Scientist: The target is a BTB domain-containing protein from Euteleostomi: MSGESVVSSAVPAAATRTTSFKGASPSSKYVKLNIGGALYYTTMQTLTKQDTMLKAMFSGRMEVLTDSEGWILIDRCGKHFGTILNYLRDGAVPLPESRREIEELLAEAKYYLVQGLVDECQAALQPNVAQAGPGRVFLHLSW

The starting nanobody, numbered sequentially, is: QVQLVESGGGLVQPGRSLRLSCAASGYTGTFLLMAWYRQAPGKQRELVASITLYGRTNYADSVKGRFTISRDNGKNTVYLQMNSLKPEDTAVYYCNVFPPDYWGQGTQVTVSS

Co-folded model of the target and the binder:
Amino acid sequence: MSGESVVSSAVPAAATRTTSFKGASPSSKYVKLNIGGALYYTTMQTLTKQDTMLKAMFSGRMEVLTDSEGWILIDRCGKHFGTILNYLRDGAVPLPESRREIEELLAEAKYYLVQGLVDECQAALQPNVAQAGPGRVFLHLSW
Amino acid sequence: QVQLVESGGGLVQPGRSLRLSCAASGYTGTFLLMAWYRQAPGKQRELVASITLYGRTNYADSVKGRFTISRDNGKNTVYLQMNSLKPEDTAVYYCNVFPPDYWGQGTQVTVSS
């Protein structure tokens, strides 16, 4: 007796309703990631394309936590993981507009050791050079 | 040409301590990940501990609470403090860095009464 409701193919399994969907994986290359409850499905090729912690995890260098359904579990907020994946795919992404979101993305880029994205976020967070003249704000103190 | 040089191995009695060091030479950058692996005779090489550029560590369950990994980024050096050593810790210990993936030649640790 199957304990599962038949998955409706007309409703993409939203990440919030993953416990009821079971189907054949599209291929043995695909990896299922659960990042703090946000669900991602991507390829081994994407995860290993750049020299990051994700490559180290999926090259057998580090142990990864998995559940009984084969989801790899990462205890991080998943809000920006899609952006991380696109950076791995394309080598670039548009940064968020707000400083708060850039800081959030920076924290995740550091966690996954995506150094190119770390550098981009840090550059975007540095103050601009102030205009010359009285009352100028120095860009930074020299140290 | 990058070379990893391990030191600090030796023969010790159970309950004693050793400190392993591994220094990278011939490399001007900074490694994102540095690690210690070990291999006992007849067994597969296993991760013992790792540390990221940003200081986050990971340990094998068998060594948690007894071993401490640390790194000095200015010297491209990784350390493994091994306390409360047991006969089961006997192995060749290998230094590893990433990226790129380089390995040391290994240093023998023998814990025997």
């Amino acid at each position: 007796m199957s304990g599962e409701s038949v998955v409706s193919s007309a409703v993409p399994a939203a990440a919030t309703r993953t416990t009821s969907f079971k189907g054949a994986s599209p291929s043995s290359k695909y990896v299922k990631l659960n990042i703090g409850g946000a669900l991602y499905y991507t390829t081994m090729q994407t995860l290993t394309k750049q020299d990051t912690m994700l490559k180290a995890m999926f090259s057998g260098r580090m142990e990864v936590l998995t559940d009984s359904e084969g989801w790899i579990l990462i205890d991080r907020c998943g809000k920006h993981f899609g952006t991380i994946l696109n950076y791995l795919r394309d080598g670039a992404v548009p940064l968020p507009e707000s400083r708060r979101e850039i800081e959030e993305l920076l924290a995740e880029a550091k966690y996954y050791l995506v150094q190119g994205l770390v550098d981009e976020c840090q550059a975007a967070l540095q103050p601009n050079v102030a205009q010359a003249g009285p009352g100028r704000v120095f860009l930074h103190l020299s140290w | 040409q990058v070379q990893l040089v391990e030191s600090g191995g030796g023969l010790v009695q159970p309950g004693r301590s050793l400190r392993l060091s591994c220094a990278a030479s011939g490399y001007t950058g900074t490694f994102l990940l540095m690690a210690w692996y070990r291999q006992a005779p007849g067994k597969q090489r296993e991760l013992v501990a790792s540390i990221t550029l940003y200081g986050r560590t990971n340990y094998a369950d068998s060594v948690k609470g007894r071993f401490t990994i640390s790194r000095d980024n200015g010297k491209n050096t990784v350390y493994l403090q091994m306390n409360s050593l047991k006969p089961e810790d006997t192995a060749v210990y290998y230094c590893n860095v990433f990226p790129p993936d380089y390995w040391g030649q290994g240093t023998q640790v023998t814990v025997s009464s």

Colleague: All structures and binding outcomes here are computed predictions, not measurements.

Scientist: The first round pairs p.Ser50Gly in CDR2 with p.Phe98Leu in CDR3. Ser50 has no steady contact, while Phe98 rests against the target's Asp51, Lys55, Ala56 and Arg61. What happens?

Colleague: The pair ranks worse, with no reliable pose. Leucine may cover that patch less well than a ring, or glycine may loosen CDR2. The start remains the template.

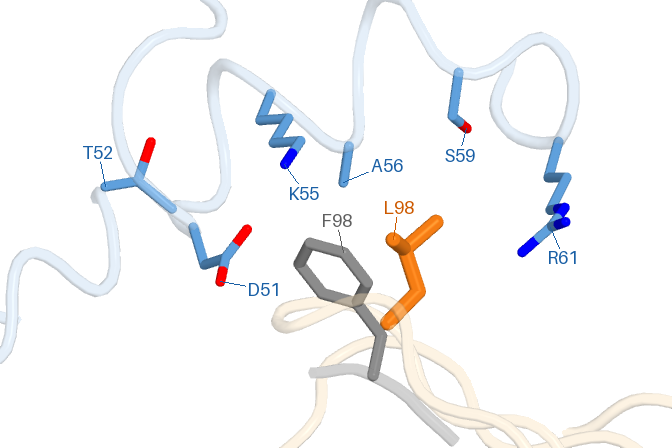
Close-up of p.Phe98Leu near target Asp51, Lys55, Ala56 and Arg61, with the old side chain gray, the new orange and target residues blue. Dashes in these pictures mark polar contacts in a single prediction; only those that persist from model to model count as bonds in the text.

Scientist: What about p.Tyr54Trp with p.Asp101Val? In CDR2, Tyr54 touches target Lys110 and Leu113 and hydrogen-bonds to Gln115. In CDR3, Asp101 forms a salt bridge with target Arg61.

Colleague: Together they are predicted to impair binding, and the binder's placement becomes uncertain. Losing either the hydroxyl or the charge could be responsible.

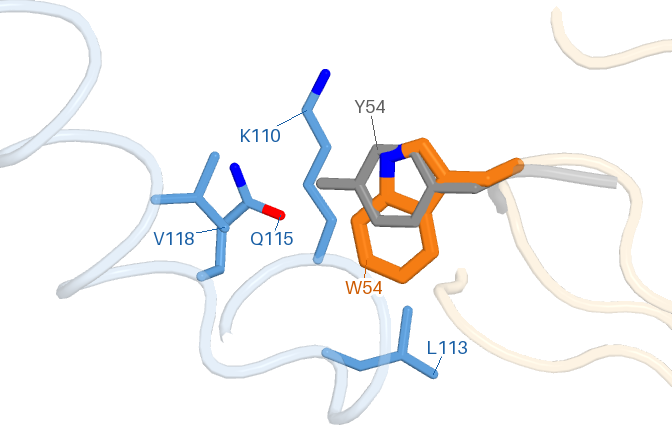
The p.Tyr54Trp variant laid onto the earlier pose, beside target Lys110, Leu113, Gln115 and Val118.

Scientist: And p.Pro99Ile, where the CDR3 proline leans on target Asp51?

Colleague: It ranks worse, with no dependable pose. Proline restricts the backbone, so it may hold this short loop in shape.

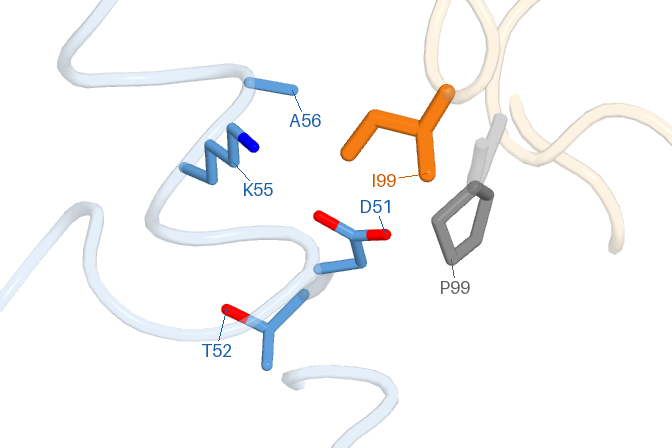
The p.Pro99Ile edit near target Asp51, Thr52, Lys55 and Ala56.

Scientist: Does p.Asp101Glu matter? It lengthens the acid paired with target Arg61.

Colleague: It ranks about the same, so the template stays. Glutamate keeps the contact and salt bridge, suggesting that either length can reach the flexible arginine.

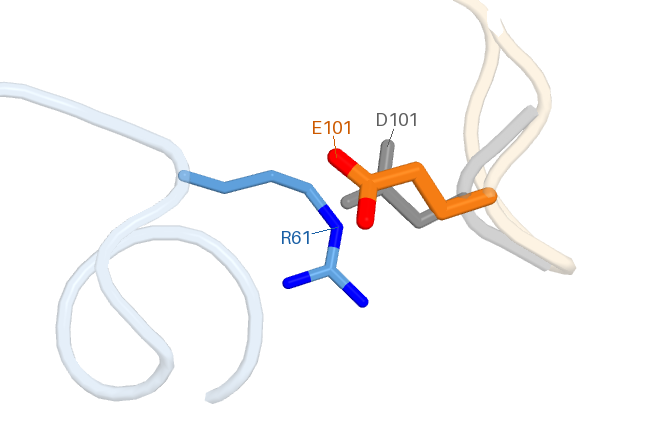
The p.Asp101Glu edit beside target Arg61, with the old binder laid onto the new pose.

Scientist: Next, p.Phe98Tyr adds a hydroxyl to the ring against target Asp51, Lys55, Ala56 and Arg61. How does it fare?

Colleague: It is predicted to improve binding and becomes the template. The pose shifts, and Tyr98 gives up Lys55, keeps the others and hydrogen-bonds to the backbone of target Thr52. That bond plausibly helps anchor the ring.

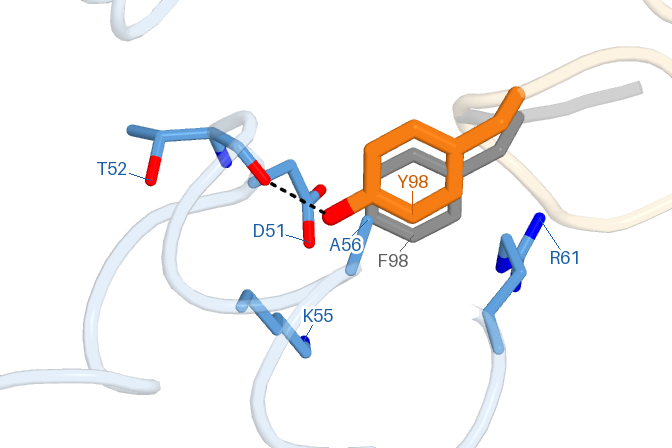
The p.Phe98Tyr edit among target Asp51, Thr52, Lys55, Ala56 and Arg61.

Scientist: Then p.Tyr54Asp? Tyr54 now lies against target Lys110, Leu113 and Val118, still bonding to Gln115.

Colleague: That variant is predicted to bind worse. Asp54 makes no lasting contact, and the pose moves. Binder Leu33 gains contact with target Arg61, but Asp101 stops nestling against it, and binder Thr52 leaves target Leu113. A short, charged side chain probably suits this largely nonpolar patch poorly.

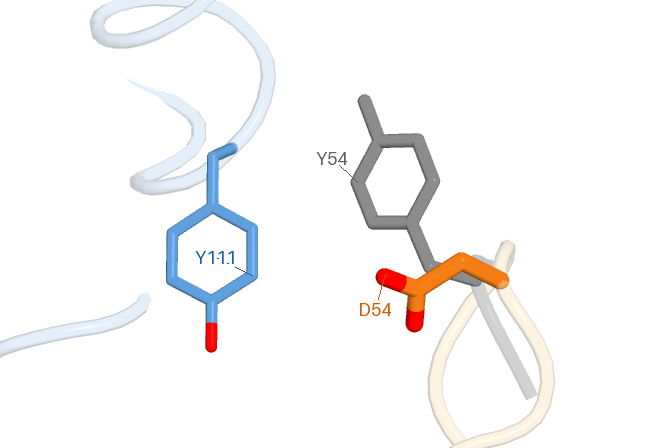
The p.Tyr54Asp edit with target Tyr111, the old binder laid onto the new pose.

Scientist: Now take p.Leu33Ile in CDR1 and p.Asn96Asp in CDR3. Leu33 only grazes target Met53, and Asn96 only grazes target Arg61.

Colleague: This ranks better, and both edits enter the template. Ile33 settles against target Leu113, and Asp96 forms a salt bridge with Arg61, although binder Asp101 loses its packing there. Nonpolar contact, charge pairing or both could explain the gain.

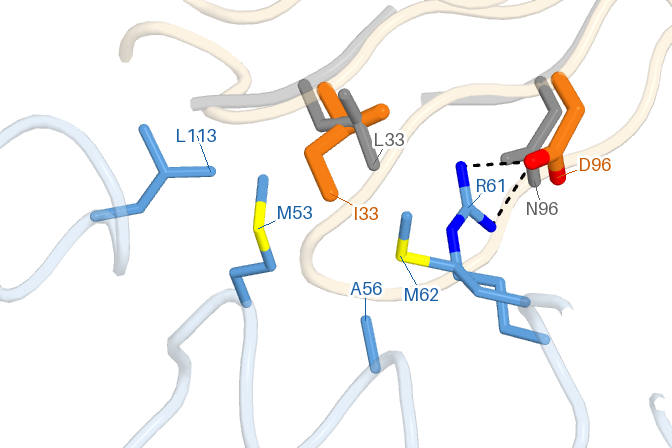
The p.Leu33Ile and p.Asn96Asp edits with target Met53, Ala56, Arg61, Met62 and Leu113.

Scientist: What does p.Tyr98Trp do? Here Tyr98 bonds to the backbone of target Thr52 and touches Ala56 and Arg61.

Colleague: It is predicted to bind better, giving a new template. Trp98 lacks that hydrogen bond but spreads across target Asp51, Thr52, Lys55, Ala56 and Arg61. The broader ring's coverage seems to outweigh the lost bond.

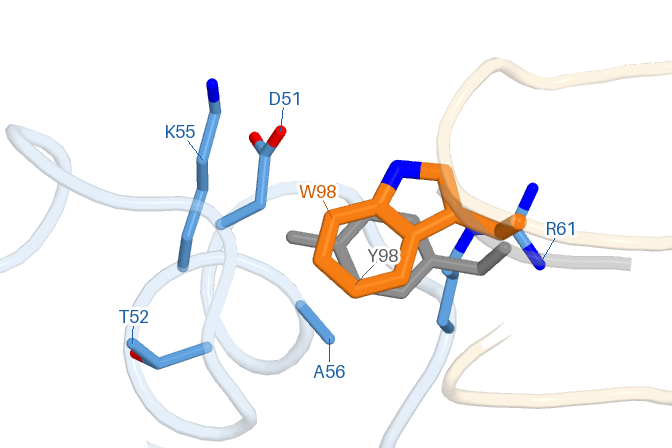
The p.Tyr98Trp edit against target Asp51, Thr52, Lys55, Ala56 and Arg61.

Scientist: And p.Trp98Pro, replacing the ring that spans that patch?

Colleague: It ranks far worse. Pro98 only brushes target Ala56 and Arg61. The pose shifts, bringing binder Tyr37, Asp96 and Trp103 against Arg61 and parting binder Arg56 from the like-charged target Arg76. Apparently none of this replaces the aromatic surface.

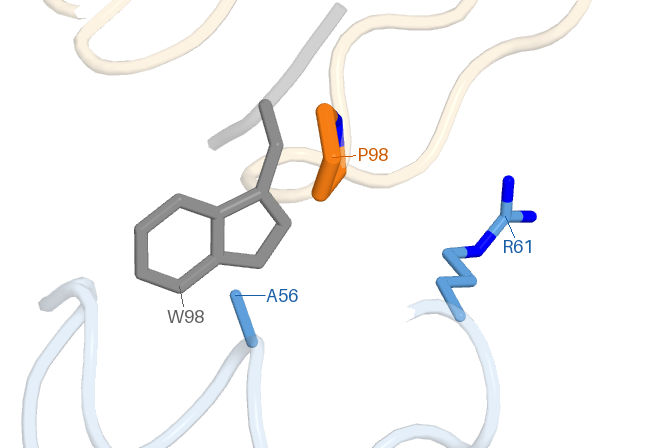
The p.Trp98Pro edit near target Ala56 and Arg61, with the old binder laid onto the new pose.

Scientist: How about p.Tyr54Ser? Tyr54 contacts target Lys110, Leu113, Gln115 and Val118, with its hydrogen bond to Gln115.

Colleague: The prediction is for far worse binding. Ser54 scarcely reaches Leu113, and binder Leu32 and Ile33 lose that residue as the pose shifts. Leu32 meets target Asp51, while binder Arg56 leaves target Arg76 and bonds to Tyr111. A hydroxyl without the ring's reach and bulk seems insufficient.

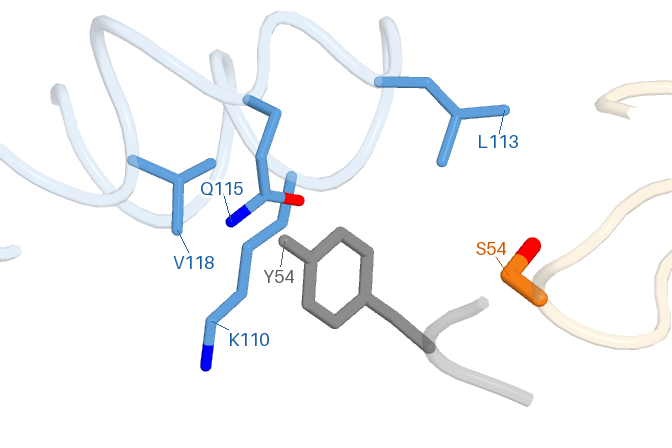
The p.Tyr54Ser edit beside target Lys110, Leu113, Gln115 and Val118.

Scientist: Next door in CDR2, Leu53 lightly touches target Leu113 and Gln115. What comes of p.Leu53Gln?

Colleague: It ranks worse, even though Gln53 gains a hydrogen bond to Gln115. The contacts don't explain the drop.

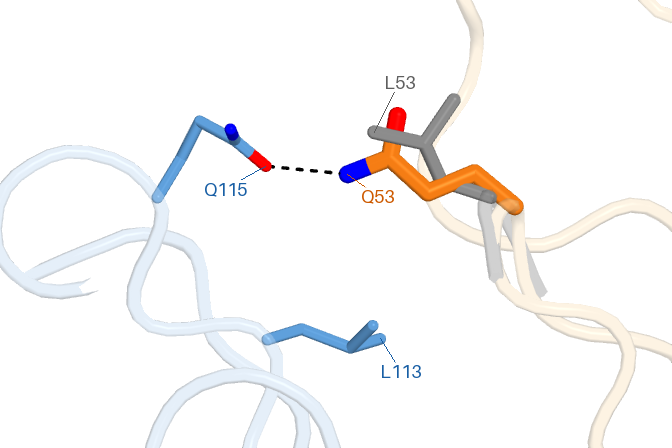
The p.Leu53Gln edit near target Leu113 and Gln115.

Scientist: Suppose p.Leu53Tyr comes with p.Tyr54Trp, changing both that light contact and the ring across target Lys110, Leu113, Gln115 and Val118?

Colleague: The combination is predicted to impair binding greatly. Tyr53 finds no stable partner, Trp54 retains only Lys110, and the shifted pose brings binder Ile33 to target Met62. The larger neighbors may not fit together, but neither edit is isolated.

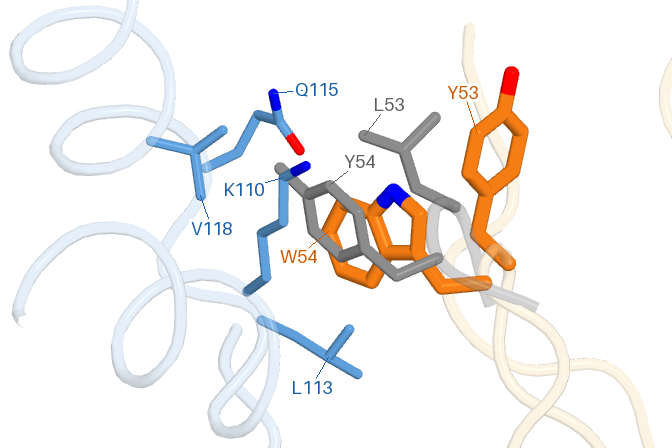
The p.Leu53Tyr and p.Tyr54Trp edits with target Lys110, Leu113, Gln115 and Val118.

Scientist: What about p.Trp98Gly with p.Pro99Asn? Trp98 covers target Asp51, Thr52, Lys55, Ala56 and Arg61, and Pro99 meets Asp51.

Colleague: They rank far worse, and no trustworthy pose emerges. Removing the large ring and loosening the loop could each contribute.

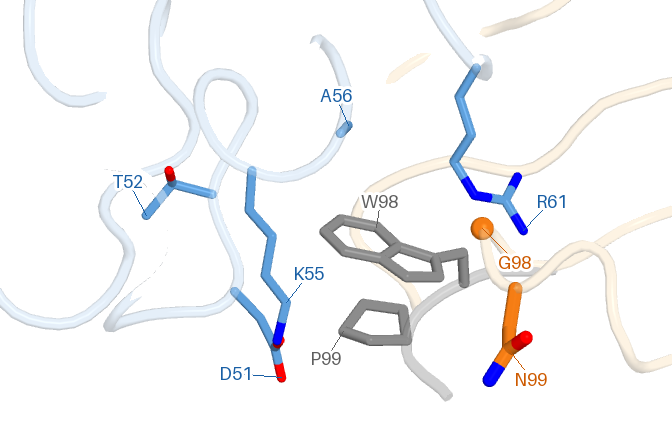
The p.Trp98Gly and p.Pro99Asn variant laid onto the earlier pose, near target Asp51, Thr52, Lys55, Ala56 and Arg61.

Scientist: And p.Asp96Ser, at the salt bridge to target Arg61?

Colleague: Predicted binding is essentially unchanged, and the template keeps Asp96. Ser96 hydrogen-bonds to Arg61, so a neutral polar partner appears sufficient here.

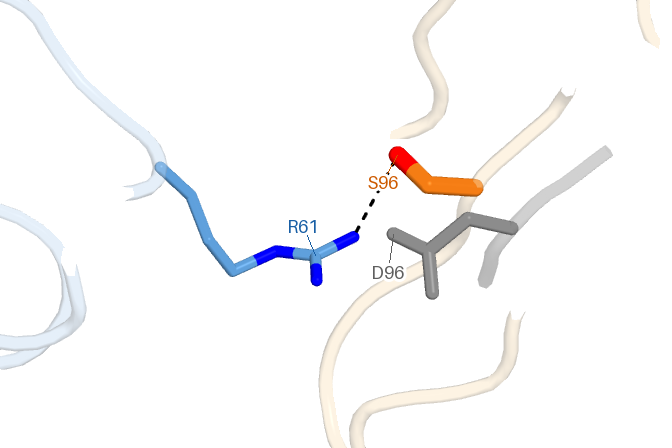
The p.Asp96Ser edit beside target Arg61.

Scientist: How does p.Pro99Val fare, replacing the proline against target Asp51?

Colleague: It ranks far worse. Val99 touches Asp51 and Ala56, binder Ile33 gains target Met53, and binder Arg56 leaves target Arg76 and bonds to the backbone of Tyr111. However, Trp98 loses target Asp51 and Thr52. Proline may position its neighbor's ring, which would fit the other replacements too.

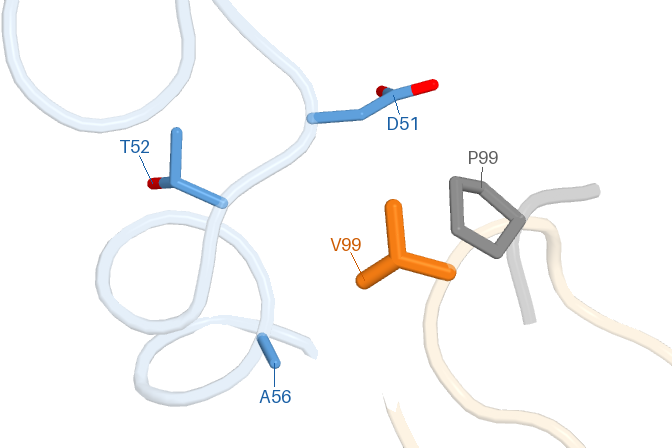
The p.Pro99Val edit near target Asp51, Thr52 and Ala56.

Scientist: Which design is best overall?

Colleague: The template carrying p.Leu33Ile, p.Asn96Asp and p.Phe98Trp ranks far better than the start, with a moderately confident predicted interface: QVQLVESGGGLVQPGRSLRLSCAASGYTGTFLIMAWYRQAPGKQRELVASITLYGRTNYADSVKGRFTISRDNGKNTVYLQMNSLKPEDTAVYYCDVWPPDYWGQGTQVTVSS

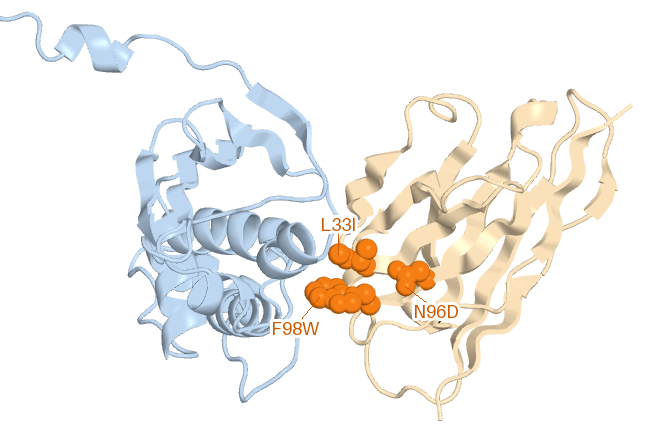
The whole final complex, with the target pale blue, the binder pale orange and side chains differing from the start as orange spheres.

Scientist: So what does this target want from a binder?

Colleague: The predictions favor aromatic rings on two patches. Binder position 98 prefers tryptophan across target Asp51, Thr52, Lys55, Ala56 and Arg61, with proline beside it at 99. Position 54 favors tyrosine, covering target Lys110, Leu113 and Val118 while bonding to Gln115. Binder Leu32, Ile33 and Thr52 also gather on Leu113. Target Arg61 accepts aspartate or serine at binder position 96, and either acid at 101.

The predictions argue against small side chains at 54 or 98, replacing Pro99, glutamine at 53, and enlarging 53 and 54 together. An added hydrogen bond or contact need not improve predicted binding, particularly when either ring loses its place.